User: The target is a DeoR family transcriptional regulator from Lactococcus lactis subsp. cremoris.

Target sequence: MINNTDDINFRLAKNYDLKRKIAVKAAENILDGDTVMIESGSTCALLAEELAFNRKNITIITNSVFIANYIRKSDSVKVILLGGEYQNNSQVNVGPLIKKVVDEFYVDKLFIGIDGFDPVRGFRSNDLARSEAIHVMAAAAKEVVILTDASKFNQNGTVTCFSFPEISQVFTDKSINAESQKILDLKKIKVTTI

Starting nanobody: QVQLQESGGGSVQAGGSLRLSCVASGSIFSAHSVDWYRQAPGKQRELVAGIVGDDIIFYGDFVKGRFTISRDNAKNTVYLQMDSLKPEDTAVYYCAARIKGSDGRYYRYWGHGTQVTVSS

In silico complex, binder last:
């Protein structure tokens, strides 16, 4: 009976097929032998799954205990799980200890999800601690890439996760509302829709 | 080629129960994930439930605790126990699984479906 919108299992079930298509599209540019950083969230978990089972010699750096467990049966992926304070519902490690390990890395891309969108303030999160962890991880990445179904553009969030200049690309679906797509175009963020 | 076979569909009165089964021509035990979907006439296919490995389980919103997915490795079968059925649950139910192919990669395979009809 307990349905919590912060619960990763609940979020995974929402728009599952659409999120999978978005993740498969995002995976197209990730090649065997690559190292990628993947934060958390259900769309990102589906990206991790595609890489773990349909690529070779991938290294995934993540703070998500859920993702590490979700792909544990793969024999072709190395997971570097960033430690920290564990959040039960999202199954993500957060807090200042993330920085101590992540500073040892520099990767081309960090993949993240979002909880909402604000036309002025940018991409939103419902959790301050996860937003802080994402920022620490982003400092170790050349580009930050958003994976999300388009419903997140119809809602806001309690904290700013990233402003527009901090994001290079968004993968989403074709139901993105026209106003949000126009804003992303004006801010020169590459948008790929499924 | 791996093939999935659903069984256990049928007709039941509202409030009743059914148990669907999914088996693979190979071993469903080796599947990374098994999902149940449903599709009513004229509607889009929607996720009912999924199981990843042995212990990561998720359900579609409409399930609201009425269905339970489980896996029995000894019988090489994945089940969907459906309780408190409603007329809105009438659909063809499909099993889908990600299974390791002969080339070592995981592929998604679909069954042909089993009809569930819930009468008021």
């Amino acid at each position: 009976m307990i349905n919590n919108t912060d619960d990763i299992n609940f979020r995974l079930a929402k728009n599952y097929d659409l999120k999978r298509k978005i993740a498969v599209k995002a995976a197209e540019n990730i090649l065997d032998g690559d190292t990628v950083m993947i934060e958390s969230g259900s769309t990102c978990a589906l990206l991790a799954e595609e890489l773990a089972f349909n690529r070779k010699n991938i290294t995934i750096i993540t703070n998500s205990v859920f993702i590490a467990n979700y792909i544990r049966k793969s024999d072709s992926v190395k997971v570097i799980l960033l430690g920290g304070e564990y959040q039960n519902n999202s199954q993500v490690n957060v807090g200042p200890l993330i920085k101590k390990v992540v500073d040892e890395f520099y990767v081309d891309k960090l993949f993240i999800g979002i909880d909402g969108f604000d036309p002025v303030r940018g991409f939103r999160s419902n959790d301050l601690a996860r937003s802080e962890a994402i920022h620490v991880m982003a400092a170790a990445a050349k580009e930050v890439v958003i994976l999300t179904d388009a419903s997140k553009f119809n809602q806001n969030g309690t904290v700013t996760c990233f402003s527009f200049p901090e994001i290079s690309q968004v993968f989403t679906d074709k139901s993105i509302n026209a106003e949000s797509q126009k804003i992303l175009d004006l801010k020169k963020i590459k948008v790929t829709t499924i | 080629q791996v093939q999935l076979q659903e069984s256990g569909g049928g007709s039941v009165q509202a409030g009743g129960s059914l148990r669907l089964s999914c088996v693979a021509s190979g071993s469903i035990f080796s599947a990374h994930s098994v999902d149940w979907y449903r599709q009513a006439p004229g509607k889009q296919r929607e996720l009912v439930a999924g199981i990843v490995g042995d212990d990561i389980i998720f359900y579609g919103d409409f399930v609201k605790g009425r269905f339970t997915i489980s896996r029995d490795n000894a019988k090489n079968t994945v089940y969907l126990q459906m309780d408190s059925l409603k007329p809105e649950d009438t659909a063809v139910y499909y099993c889908a699984a990600r299974i390791k192919g002969s080339d070592g990669r995981y592929y998604r395979y679909w069954g042909h479906g089993t009809q569930v009809t819930v009468s008021s």

All structures and binding effects here are computed predictions, not laboratory measurements.

With each chain numbered sequentially, what does the binder edit Phe58Trp do?

Reply: This mutant is predicted to bind worse than the starting design, our reference. In CDR2, Phe58 rests against the target's helical residues Asn9, Leu12, Ala13 and Tyr16. With tryptophan the model finds no reliable binding arrangement, perhaps because the larger ring does not fit there.

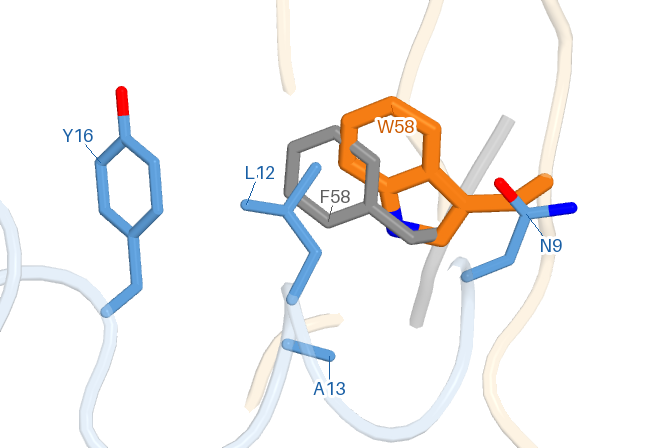
Phe58Trp beside target Asn9, Leu12, Ala13 and Tyr16, with the old side chain gray, the new one orange and target residues blue. In every panel, a dashed line is a polar contact in that particular model; the description keeps to bonds found in a majority of the models.

User: What about Ile56Leu?

Reply: It scores below the reference. Ile56, also in CDR2, lies against target Phe66, Asn69 and Tyr70, whereas the mutant cannot be placed with confidence. Leucine is similarly hydrophobic but branches farther from the backbone, so shape may matter here.

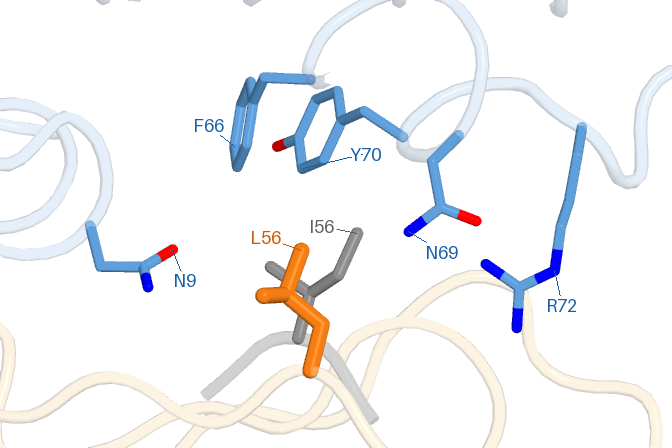
Ile56Leu with target Phe66, Asn69 and Tyr70.

User: And Ile56Lys together with Tyr106Ser?

Reply: The pair is less likely to bind, by the model. Lysine brings charge to a largely aromatic patch, while serine removes the CDR3 ring that meets target Phe53. Either could hurt, and the predicted complex is too uncertain to show new contacts.

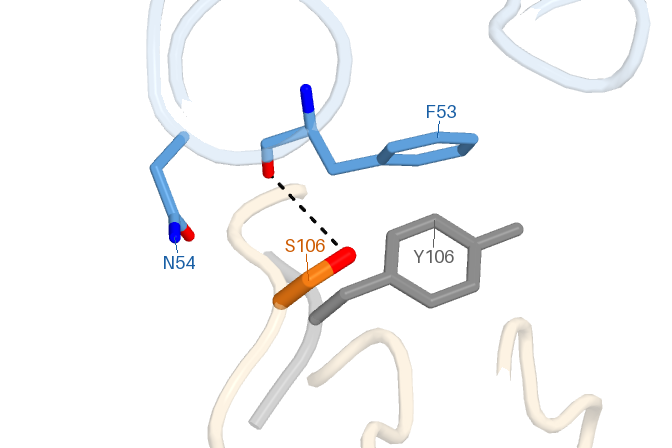
Tyr106Ser near target Phe53 and Asn54.

User: How does Val52Pro fare?

Reply: Predicted affinity is lower. Val52 in CDR2 leans on target Tyr70, and no dependable pose emerges with proline. Proline restricts the backbone and lacks an amide hydrogen, so it may distort the loop.

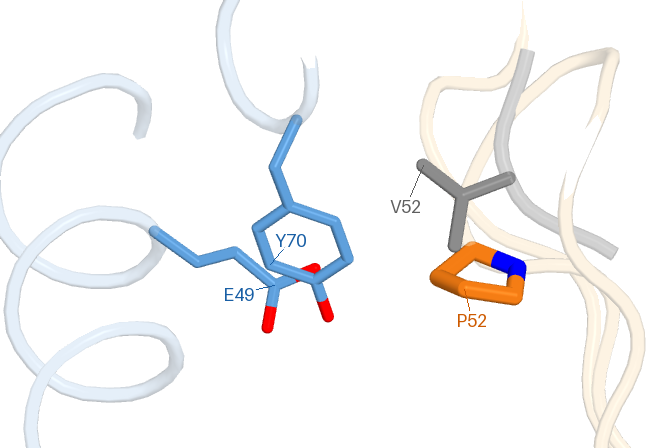
Val52Pro with target Glu49 and Tyr70.

User: What happens with Phe58Asn?

Reply: It is inferior by the score. Small, polar asparagine probably cannot cover the surface around target Leu12, Ala13 and Tyr16 as phenylalanine does, though its own contacts are uncertain. Both a larger and a smaller residue fall short here.

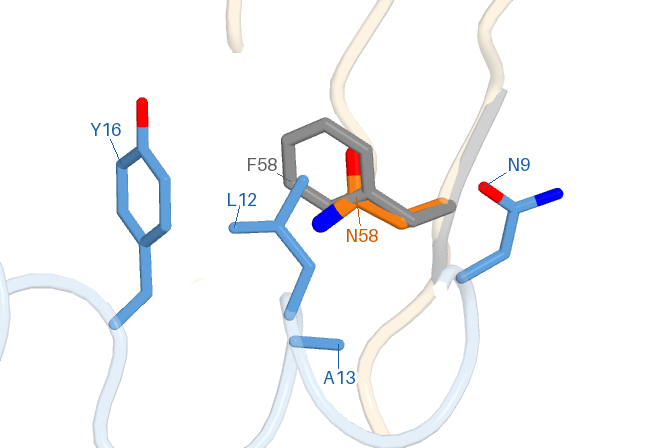
Phe58Asn, laid onto the reference pose, beside target Asn9, Leu12, Ala13 and Tyr16.

User: Suppose Phe58Trp is combined with Tyr106Ile?

Reply: That mutant is also predicted to bind worse, so the starting design remains the reference. It alters the rings facing target Tyr16 and Phe53, and yields no trustworthy pose. Since Phe58Trp is unfavorable alone, isoleucine's effect is unclear.

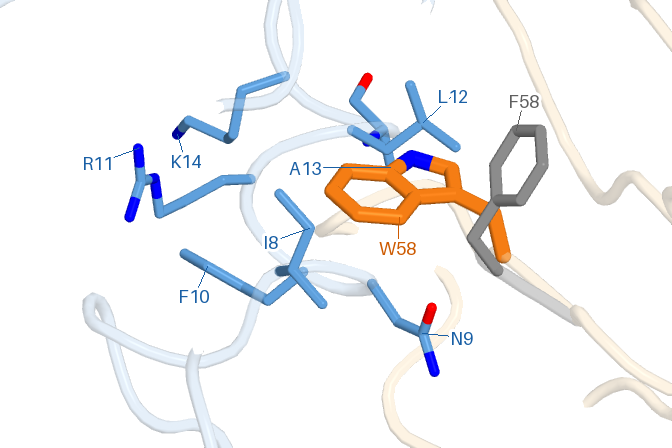
Phe58Trp, with the mutant laid onto the reference pose, along target Ile8 through Lys14.

User: What do Gly53Phe and Ile57Lys do together?

Reply: Predicted affinity is far higher, and this mutant becomes the reference with both CDR2 edits. Binder Gly53 only grazes target Arg72 and Lys73, whereas phenylalanine settles against both and against Tyr70. Binder position 57 hardly reaches target Asn9 before or after.

Elsewhere, binder Arg98 now meets target Arg20, binder Tyr106 gains a backbone hydrogen bond to target Asn54, and binder Arg105 nears the like-charged target Arg55. Filling the space beside position 53 plausibly explains the gain, but neither edit is tested alone.

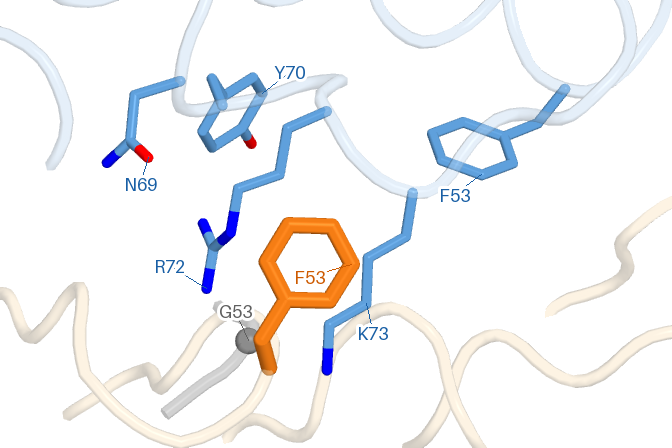
Gly53Phe with target Tyr70, Arg72 and Lys73.

User: What about Arg98Phe?

Reply: It is predicted to bind better and is carried forward into the reference. In CDR3, Arg98 forms a salt bridge with target Glu49 but also presses against the positive target Arg20. Phenylalanine instead lies against target Glu49 and Phe53, so relief of repulsion and added aromatic packing seem to outweigh the lost bridge.

Binder Arg108 also trades its salt bridge with target Asp17 for a hydrogen bond to Tyr16 and contact with Arg20, while framework Tyr37 gains contact with target Tyr16.

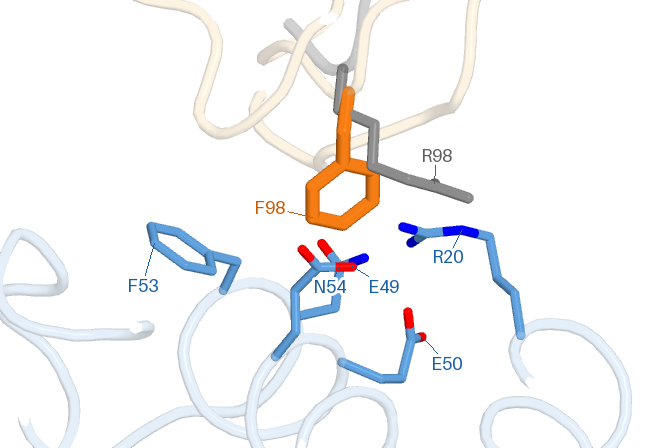
Arg98Phe among target Arg20, Glu49 and Phe53.

User: How does Arg105Leu compare?

Reply: It scores about level with the reference and is not kept. Leucine at this CDR3 position still touches target Asn54 but loses arginine's hydrogen bond to that residue's backbone. It also removes a positive charge near target Arg55, so the effects may cancel.

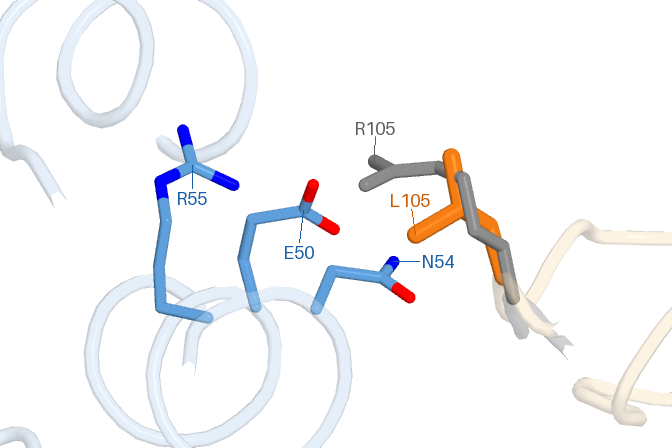
Arg105Leu beside target Glu50, Asn54 and Arg55.

User: And His32Tyr?

Reply: By the model, this mutant is less likely to bind. His32 in CDR1 sits against target Glu49 and Phe53, hydrogen bonding to Glu49 and the Tyr70 backbone. Tyrosine keeps the backbone bond and adds contact with target Tyr70 and Lys73, but the Glu49 bond disappears and binder Phe53 parts from Tyr70. The larger ring may suit this site less well despite touching more of it.

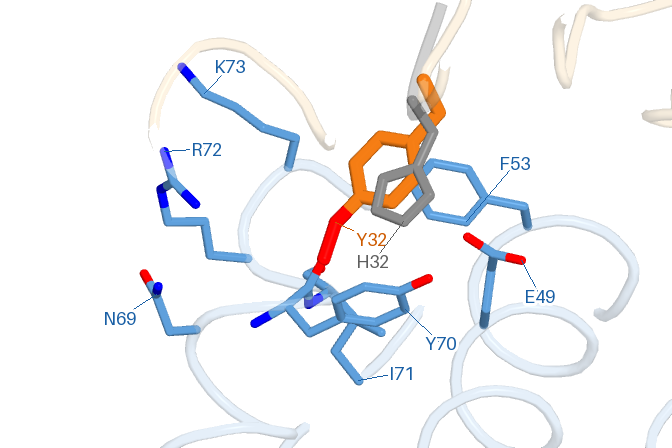
His32Tyr with target Glu49, Phe53, Tyr70 and Lys73.

User: What comes of His32Arg with Tyr59Ile?

Reply: It scores far below the reference. Arginine replaces histidine's hydrogen bond to target Glu49 with a salt bridge and retains the other contacts. CDR2 position 59 only brushes target Ala13 either way. However, binder Val52 and Phe53 lose their packing with target Tyr70, as does binder Asp35 with target Tyr16. The long arginine may displace its neighbors, or Tyr59Ile may unsettle the nanobody itself.

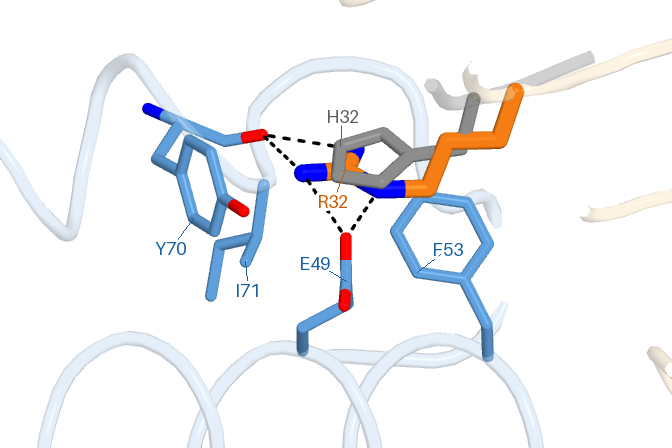
His32Arg near target Glu49, Phe53, Tyr70 and Ile71.

User: What about the binder edits Phe53Leu and Phe58Asn?

Reply: Together they are predicted to bind far worse. Leu53 holds on to target Arg72 and Lys73 but not Tyr70. Asn58 retains only target Ala13, giving up Asn9, Leu12 and Tyr16. Phe58Asn is already unfavorable alone, so it probably contributes, while leucine's share is unknown.

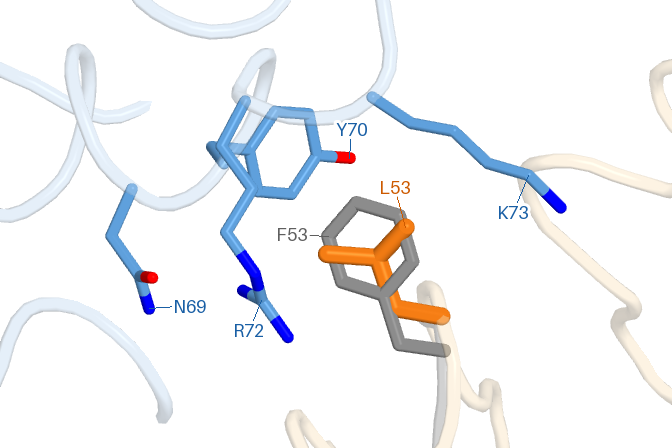
Phe53Leu beside target Tyr70, Arg72 and Lys73.

User: What does Asp35Met do?

Reply: Predicted affinity is essentially unchanged, and the reference stays. Asp35 in CDR1 both touches and hydrogen bonds to target Tyr16. Methionine keeps the contact without the bond, and binder Tyr37 loses its packing with that ring. The bond appears dispensable, or methionine's nonpolar surface compensates.

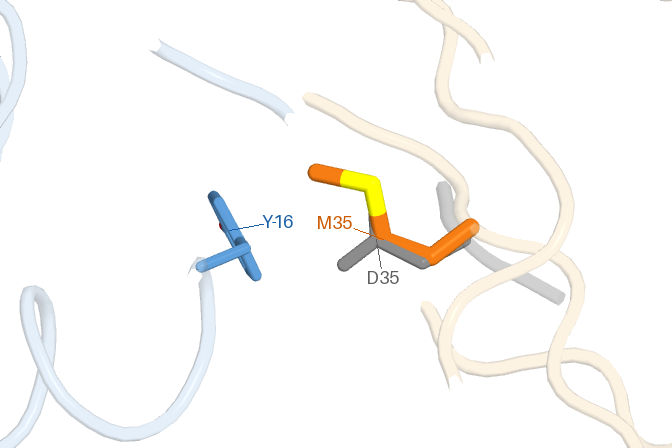
Asp35Met next to target Tyr16.

User: And Arg108Tyr?

Reply: The model rates it about as likely to bind, so it is not adopted. Both side chains at this CDR3 position hydrogen bond to target Tyr16 and lie against Arg20. Tyrosine removes the like-charge pairing, and binder Tyr37 gains a hydrogen bond to target Arg20. The contacts do not explain why this brings no advantage.

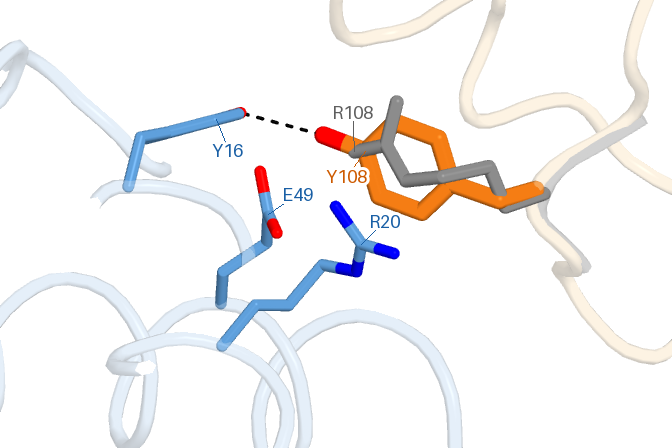
Arg108Tyr with target Tyr16, Arg20 and Glu49.

User: How about His32Arg with Phe98Tyr?

Reply: This mutant is far inferior by the score. Arg32 again forms a salt bridge with target Glu49. Tyr98 stays on Glu49 and hydrogen bonds to target Asn54, but leaves target Phe53. Packing also disappears between binder Asp35 and Tyr37 and target Tyr16, and between binder Phe53 and target Tyr70. The new polar bonds apparently cannot offset a looser fit, though neither edit can be singled out.

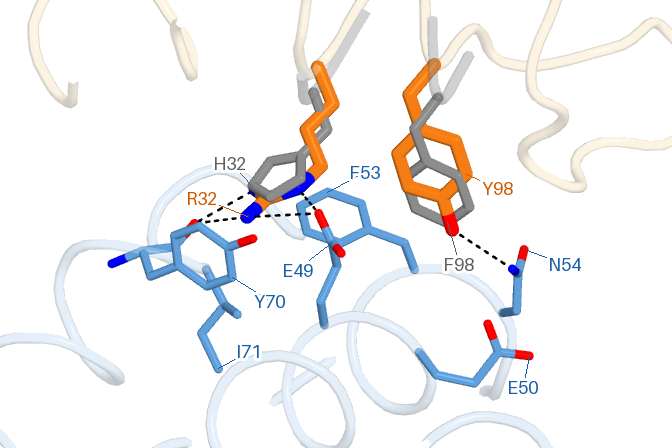
His32Arg and Phe98Tyr among target Glu49, Phe53, Asn54 and Tyr70.

User: What happens with Asp35Tyr and Phe98Leu?

Reply: Predicted affinity is far lower. Tyr35 preserves the contact and hydrogen bond with target Tyr16, but binder Tyr37 loses its packing there and Arg108 its hydrogen bond. Leu98 scarcely reaches target Glu49 and no longer meets target Phe53. Crowding at position 35, the missing ring at 98, or both could be responsible.

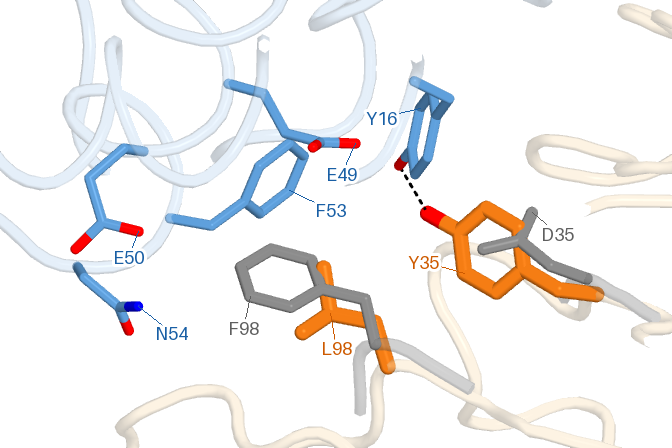
Phe98Leu and Asp35Tyr with target Tyr16, Glu49 and Phe53.

User: What about Phe53Glu in the binder?

Reply: It scores about the same as the reference, which stands. Glutamate lies along target Arg72 and Lys73 but loses Tyr70, so that ring contact does not seem essential. Its negative charge may suit these positive neighbors, although no salt bridge is predicted.

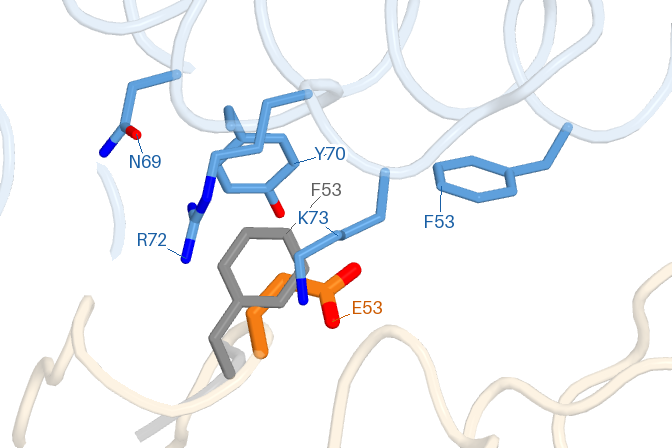
Phe53Glu beside target Tyr70, Arg72 and Lys73.

User: Which design is best overall?

Reply: The one carrying Gly53Phe, Ile57Lys and Arg98Phe. It is predicted to bind far better than the start, with a confidently modelled interface.

Final sequence: QVQLQESGGGSVQAGGSLRLSCVASGSIFSAHSVDWYRQAPGKQRELVAGIVFDDIKFYGDFVKGRFTISRDNAKNTVYLQMDSLKPEDTAVYYCAAFIKGSDGRYYRYWGHGTQVTVSS

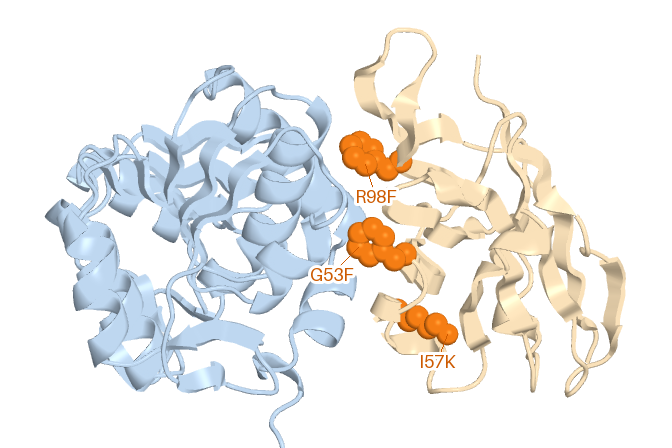
The whole final complex, with the target pale blue, the binder pale orange and side chains that differ from the start as orange spheres.

User: What does this target want from a binder?

Reply: The predictions favor closely fitted packing against its helices. That means binder Phe58 over target Leu12, Ala13 and Tyr16, binder Val52 and Ile56 around target Tyr70, and binder Phe98 against target Glu49 and Phe53. They also favor compact His32, hydrogen bonded to target Glu49 and the Tyr70 backbone. Binder position 53 appears to want a side chain reaching target Arg72 and Lys73, with phenylalanine and glutamate serving about equally.

The modelled interface also includes framework Tyr37 and Leu47 on target Tyr16, binder Tyr106 on target Phe53, and salt bridges from binder Asp55 and Asp61 to target Arg72 and Lys14, respectively. No mutant isolates their value. Binder positions 35, 105 and 108 accept methionine, leucine and tyrosine, respectively, without gain.

The predictions argue against tryptophan or asparagine at 58, leucine at 56, proline at 52 and bulkier residues at 32. At 98 they disfavor arginine and, less certainly because the edits are paired, tyrosine and leucine. An added hydrogen bond or salt bridge looks like a poor trade when it costs the surrounding fit.